# Side chains at the interface of a minibinder and a bacterial transposase

Target, from an IS200/IS605 family transposase: MQEQGLQQGKTRWTHYQTGYHLVWIPKYRKKVLVGEVQKELKALIKQCAEKHGFSVIAVETDIDHVHVFVSAPPRFSPAWIANLLKGYTSKMLRAKFPFLKRKCGRDRLWTSAYYVGTAGEVSSETIIRYITECQGR

Starting minibinder, 64 residues: QVFEEFEVLKGTKVFYKIKIYKLSEKNWKAYIYDVKTRELKTYYFKSYSSYFNHIFDLMFELDQ

Computed backbone of the complex, before any changes:
Amino acid sequence: MQEQGLQQGKTRWTHYQTGYHLVWIPKYRKKVLVGEVQKELKALIKQCAEKHGFSVIAVETDIDHVHVFVSAPPRFSPAWIANLLKGYTSKMLRAKFPFLKRKCGRDRLWTSAYYVGTAGEVSSETIIRYITECQGR
Amino acid sequence: QVFEEFEVLKGTKVFYKIKIYKLSEKNWKAYIYDVKTRELKTYYFKSYSSYFNHIFDLMFELDQ
Repeated sequence: MQEQGLQQGKTRWTHYQTGYHLVWIPKYRKKVLVGEVQKELKALIKQCAEKHGFSVIAVETDIDHVHVFVSAPPRFSPAWIANLLKGYTSKMLRAKFPFLKRKCGRDRLWTSAYYVGTAGEVSSETIIRYITECQGR
Repeated sequence: QVFEEFEVLKGTKVFYKIKIYKLSEKNWKAYIYDVKTRELKTYYFKSYSSYFNHIFDLMFELDQ
């Protein structure tokens, strides 16, 4: 007998994912997310999510910022996801493309600051479409 | 109608809380709450991308 609904004063969060819109920028807003760096960044984000068990809905980048939409079970806080993705991509990109160390600094690729967003009264798909269509490459 | 809610963080610490509303294709309203100063400011932008340019300035200033 499977439990389809837990409506005895409880919510049903054991079977759902939470969507987050994560946004961050390179240190000094350097325009480095182009060409092979951009391709590798997107690949690393997807690889990291697969390894840790959360989903990447979309990655949209421009030369100086990245938008990542993730879907994750409740055990993943958005801060944890953002810091994992930023840390991993910073390490791997700086190793593969050493010029990033000269442009963005020895210790980090990204600013310490980042954004976490959730859809308000519109859907996450609507937000993603806006970013994709408004050149959130 | 609230289009999206944002927080600007460093680590787990929240510095700004933001609500962004789409009033029309060329008119966007954001309430930006500065957690440190406890000031709420209202901004209007002509596009979603110009809103993000302002947000990137905030992130840059926090990293200084």

All structures and binding effects described here were computed, and none was measured.

The site centred on the target strands carrying H21, V23, H65, H67 and Y114 to T118. In the starting model, the binder's first strand paired with the last of these segments through backbone hydrogen bonds. The binder's helix lay across the strands and reached target loops containing K27, Y28, R29 and S112, while several binder side chains met Y130 on a target helix.

Each mutant was made from, and compared with, the best design so far, called the reference. Initially this was the starting design.

## 1. E7W

Introducing E7W into the binder left its predicted affinity about the same, and the reference stood. Binder position 7, in the first strand, formed a backbone hydrogen bond with target V116 before and after. That bond needs only main-chain atoms, and the indole found no partner, although binder S49 gained a contact with target C134.

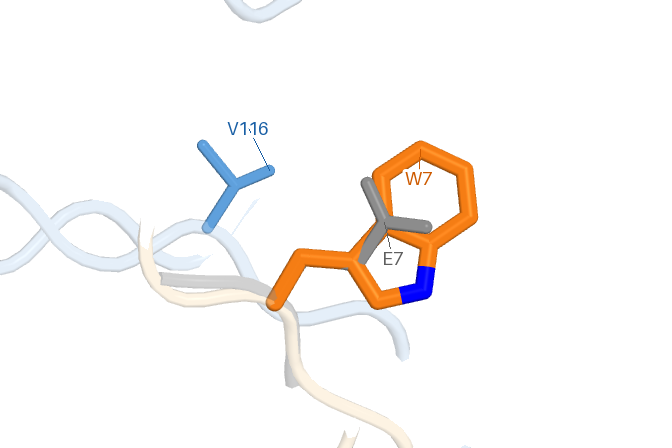
E7W beside target V116, with the old side chain in gray, the new one in orange and the target in blue. Dashes in these pictures mark polar contacts in a single prediction; only those that persist from model to model count as bonds in the text.

## 2. E7V

With E7V, the binder was predicted to hold the target about as firmly, so the reference was kept. Valine suits strands, but it only preserved the backbone bond to target V116. A new salt bridge from binder D63 to target R108 brought no evident benefit. Position 7 seemed to contribute mainly its backbone.

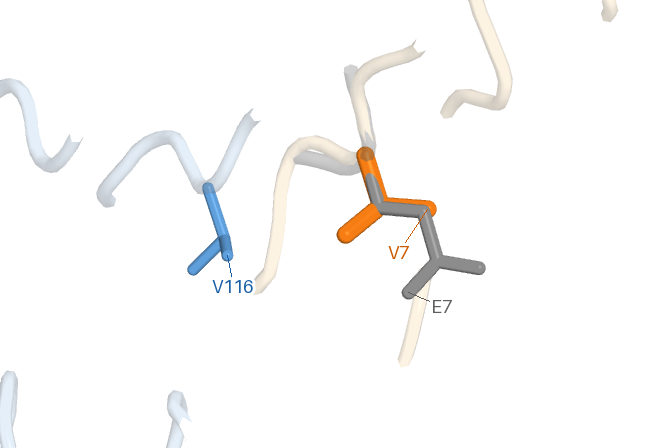
E7V beside target V116.

## 3. L9K

The L9K variant's modelled engagement with the target remained steady, and the reference was unchanged. Like leucine, lysine at this strand position made a backbone bond with target Y114 and rested against target Y114 and V116. Its methylene groups probably replaced leucine's nonpolar surface.

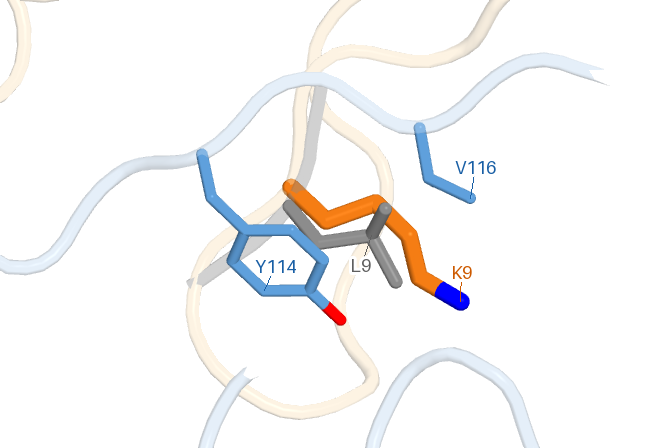
L9K with target Y114 and V116.

## 4. F56R

The F56R form was predicted to grip the target about as tightly and was not retained. On the binder helix, phenylalanine had touched target V23, I25, R29 and H65. Arginine kept the I25 and H65 contacts but brought a positive charge near target R29. New contacts, from binder M59 to target V23 and binder S49 to target C134, may have offset that cost.

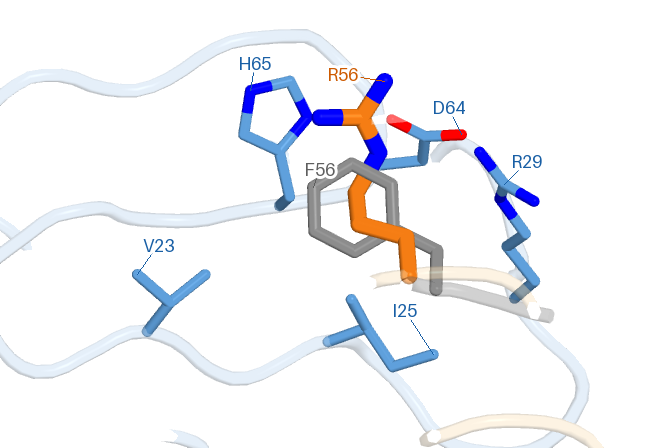
F56R among target V23, I25, R29, D64 and H65.

## 5. L9G

Introducing L9G lowered the binder's predicted affinity, so leucine stayed. The backbone bond to target Y114 survived, but packing against target Y114 and V116 vanished, and a new bridge from binder D63 to target R108 did not compensate. Together with L9K, this suggested a need for a side chain long enough to cover those residues. Glycine's flexibility may also have loosened the strand.

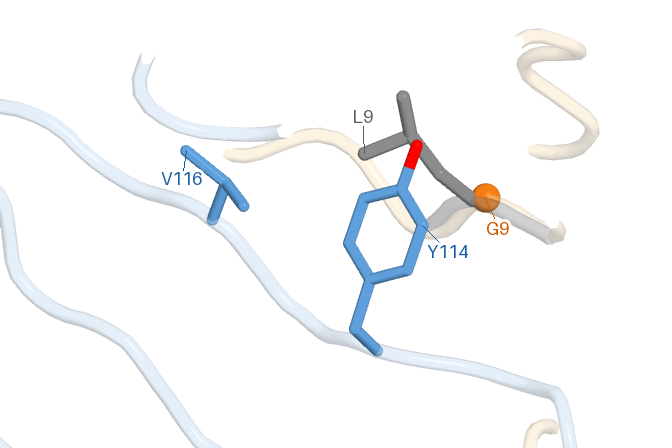
L9G with target Y114 and V116.

## 6. N53W

With N53W, the binder was predicted to hold the target more firmly, and this mutant became the reference. Asparagine on the helix had only grazed target R29, whereas tryptophan lay against it. An indole offers a broad, electron-rich face to arginine, which plausibly helped. Binder Y48 and S49 also gained contacts with target I127 and C134, respectively.

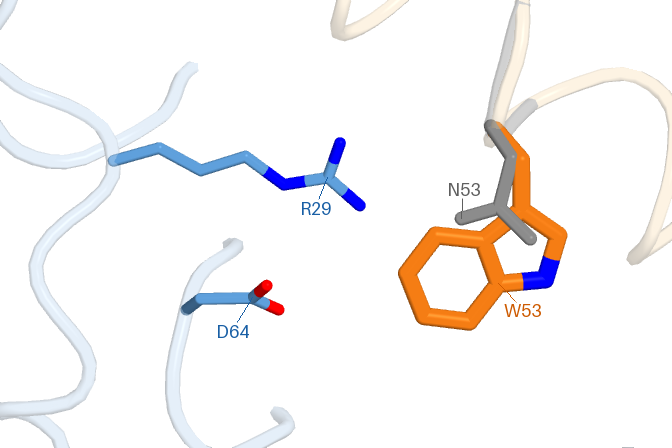
N53W near target R29 and D64.

## 7. G11Y

The G11Y variant's predicted engagement faded, leaving the N53W design as the reference. This binder loop position kept its backbone hydrogen bond to target Y114, and the ring added no contact. Elsewhere, binder E4 and F60 gained packing, so the contacts did not explain the decline. The loop may need a conformation that glycine adopts more easily.

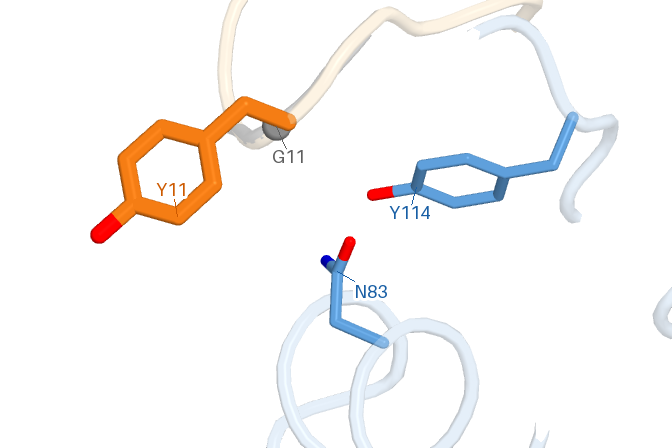
G11Y near target N83 and Y114.

## 8. F52M

The F52M form gripped the target less tightly in the prediction and was set aside. Phenylalanine on the binder helix had lain against target H21 and H67. Methionine reached target V23 and H67 but left H21, and binder Y48 lost target I127. Despite gains at binder K22 and D63, the flexible chain apparently seated this helix less well.

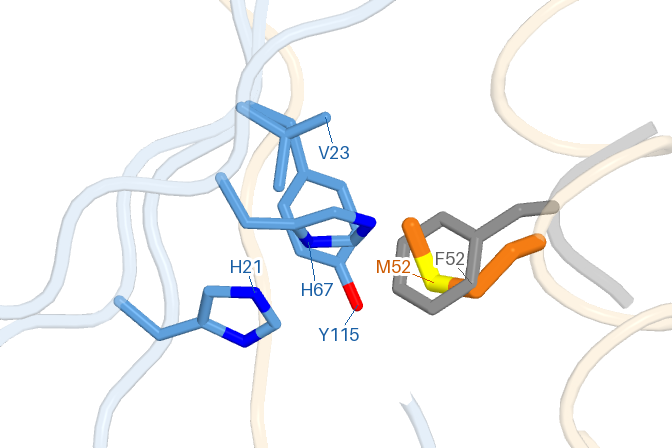
F52M among target H21, V23, H67 and Y115.

## 9. W28F

Introducing W28F roughly preserved the computed affinity, and the reference stood. In the binder's third strand, the smaller ring gave up tryptophan's contact with target Y130. Hydrogen bonds from binder E4 and E5 also disappeared, while binder D63 gained a salt bridge with target K27. The tryptophan contact appeared dispensable.

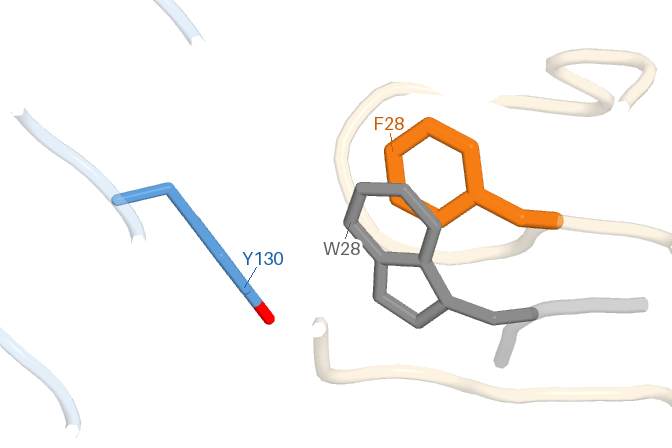
W28F beside target Y130.

## 10. D63Q

With D63Q, the binder was expected to hold the target less firmly, so aspartate stayed. At the helix end, aspartate had touched target T111 and hydrogen-bonded to both backbone and side chain of target S112. Glutamine kept only the T111 contact. The longer, neutral side chain may have fitted this loop poorly.

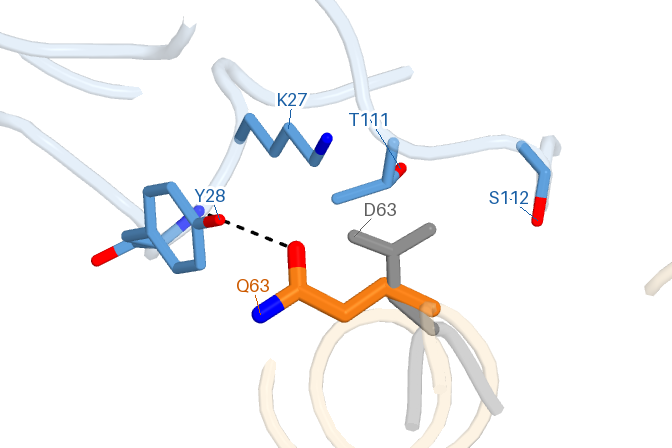
D63Q near target K27, Y28, T111 and S112.

## 11. D57L

The D57L variant's modelled engagement weakened, and the substitution was dropped. Aspartate on the helix had formed a salt bridge with target R29, while leucine made no lasting contact. Losing the charge pair probably explained the decline, even though binder D63 gained one with target K27.

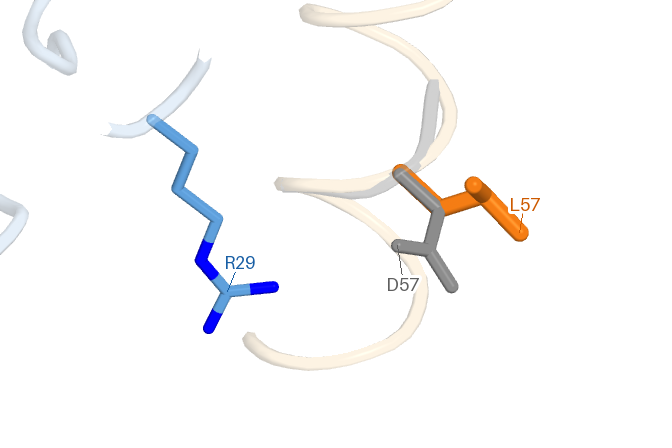
D57L beside target R29.

## 12. F52V

The F52V form was predicted to grip the target far less tightly and was discarded. Where phenylalanine had covered target H21 and H67, valine scarcely reached H67. Binder Y48, F56 and M59 also lost target I127, R29 and W24, respectively, although binder F60 picked up R29. The short side chain probably left a gap that disturbed packing along the helix.

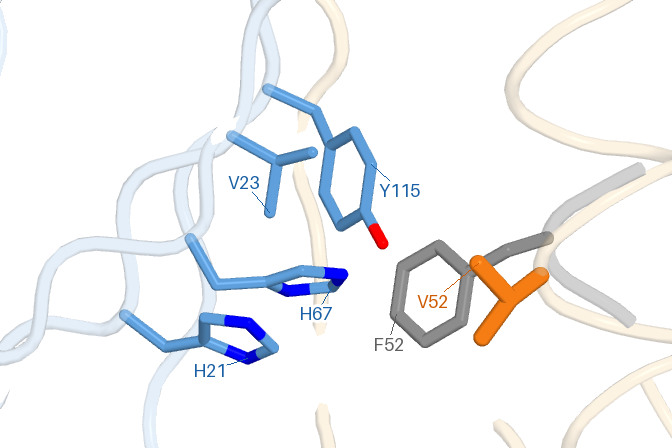
F52V among target H21, V23, H67 and Y115.

## 13. F52L

Introducing F52L lowered the predicted affinity, so phenylalanine remained. Leucine held target H67 but not H21, while binder Y48 lost target I127 and binder M59 lost target W24. The penalty was smaller than with valine, consistent with leucine filling more of the space.

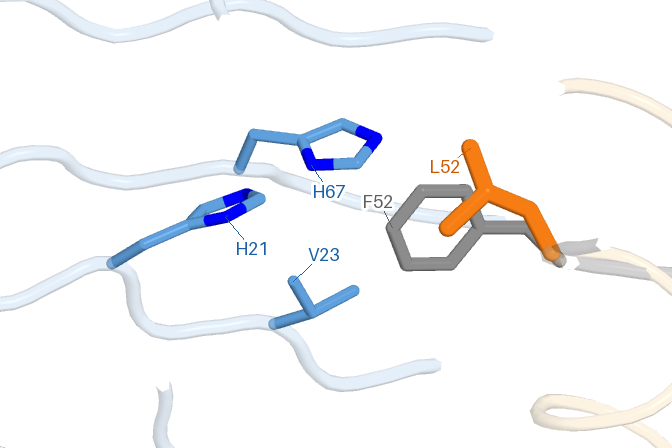
F52L with target H21, V23 and H67.

## 14. F60K

With F60K, the modelled binder held the target less firmly, and the reference was kept. Both side chains reached from the helix to target Y28, and binder D63 gained a bridge to target K27, so contacts alone gave no explanation. Lysine may have been a poorer partner for the tyrosine ring, or been repelled by nearby target K27 and R29.

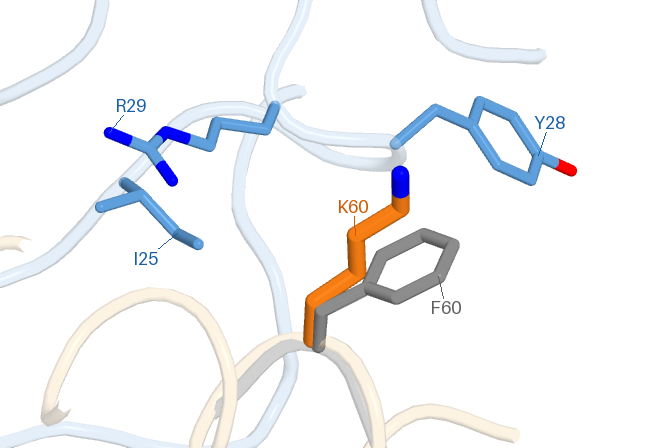
F60K near target I25, Y28 and R29.

## 15. M59V

The M59V variant's predicted engagement faded, so methionine stayed. It had extended from the helix to target W24, I25, A113 and Y114. Valine exchanged the W24 and Y114 contacts for target T111 and Y115, and binder Y48 lost target I127. Shorter reach and valine's low helix propensity may both have mattered.

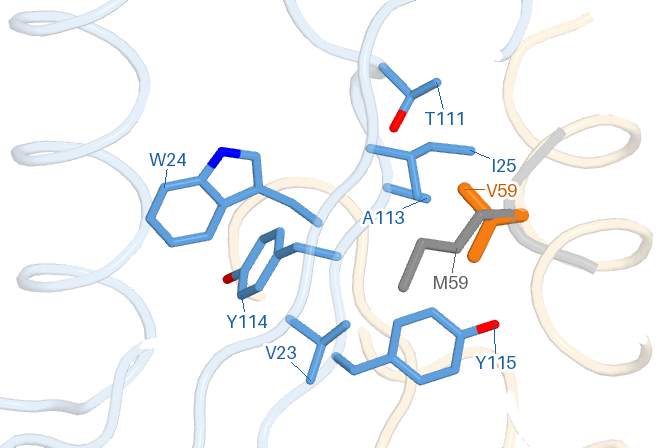
M59V among target V23, W24, I25, T111, A113, Y114 and Y115.

## 16. F6A

The F6A form was predicted to grip the target more tightly and became the reference, with N53W retained. In the first strand, phenylalanine had touched target Y115, V116 and G117, whereas alanine touched only Y115. However, binder F3 gained packing and a backbone hydrogen bond with target S123, and binder E4 gained a hydrogen bond to target Y115. Binder F3, K22 and W28 lost contacts with target Y130. Removing the ring seemingly let the binder settle into a better position.

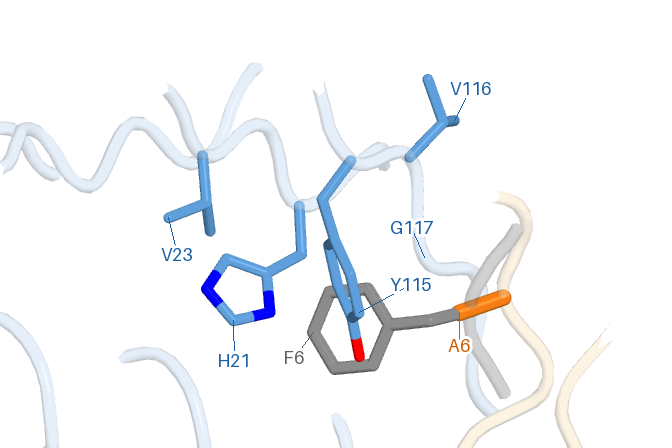
F6A with target H21, V23, Y115, V116 and G117.

## 17. F52I

Introducing F52I kept the predicted affinity about level, and the reference stood. Here phenylalanine had contacted target H21, V23, H67 and Y115, while isoleucine met target H67 and Y130. Binder S49 lost its hydrogen bond to target Y130, but binder M59 gained target V23 and binder E4 gained target A119. An aromatic ring was thus not always needed. Because the earlier position 52 mutants lacked F6A, the tolerance could reflect either isoleucine's shape or the changed background.

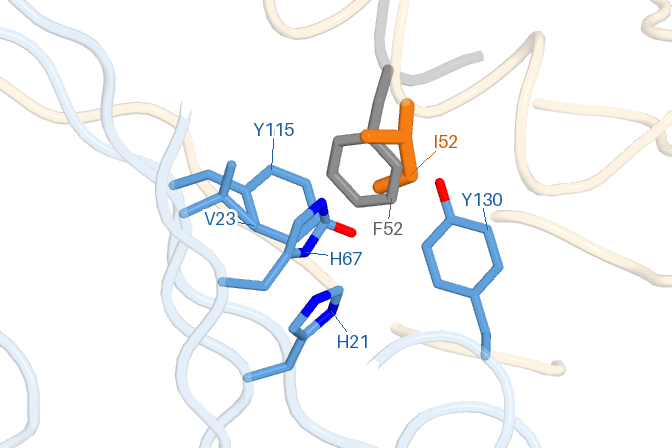
F52I among target H21, V23, H67, Y115 and Y130.

## 18. D63A

With D63A, the binder was predicted to hold the target about as firmly, and the reference was unchanged. Alanine still touched target T111 but lost the hydrogen bonds to target S112 and salt bridges to target K27 and R108. Binder F56 also lost target V23. The polar contacts apparently gave little net benefit, perhaps because they replaced bonds to water. The D63Q penalty may therefore have come from glutamine's bulk or from the earlier background.

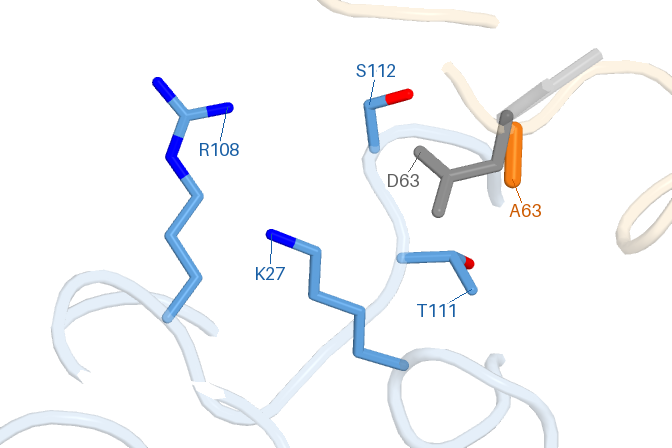
D63A near target K27, R108, T111 and S112.

## The best design and the target's preferences

The best design carried N53W and F6A. It was predicted to bind far better than the start, with a confidently modelled interface.

Final sequence: QVFEEAEVLKGTKVFYKIKIYKLSEKNWKAYIYDVKTRELKTYYFKSYSSYFWHIFDLMFELDQ

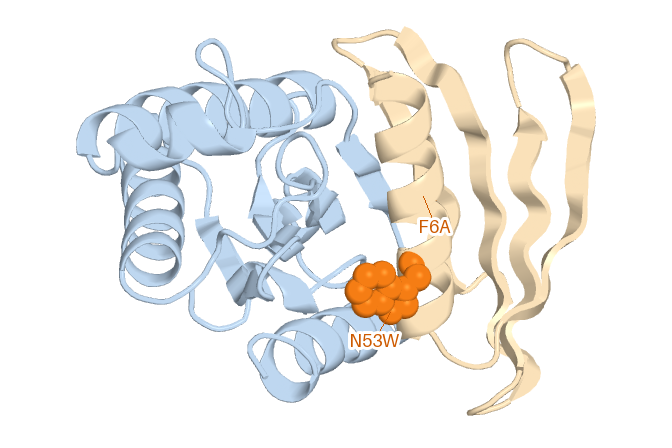
The final complex, with the target in pale blue, the binder in pale orange and side chains that differ from the start as orange spheres.

The predictions favored a binder strand paired with target Y114 to T118. Along it, binder position 6 did better with alanine than phenylalanine, position 7 accepted varied side chains, and position 9 needed aliphatic length to cover target Y114 and V116. In the following loop, glycine at position 11 was preferred to tyrosine.

On the binder helix, they favored phenylalanine at 52 against target H21 and H67, methionine at 59 reaching target W24 and Y114, and phenylalanine at 60 beside target Y28. Near target R29, they favored aspartate at binder position 57 and tryptophan at 53, although the tryptophan's contact was not evident in the final model. Binder positions 28, 56 and 63 tolerated phenylalanine, arginine and alanine, respectively.

The predictions argued against removing the binder's side chain at 9, replacing the acid at 57 with leucine, or placing valine at 59, lysine at 60 or glutamine at 63. At binder position 52, isoleucine was tolerated alongside F6A, but in the earlier background methionine and leucine were unfavorable, and valine was the costliest substitution of all.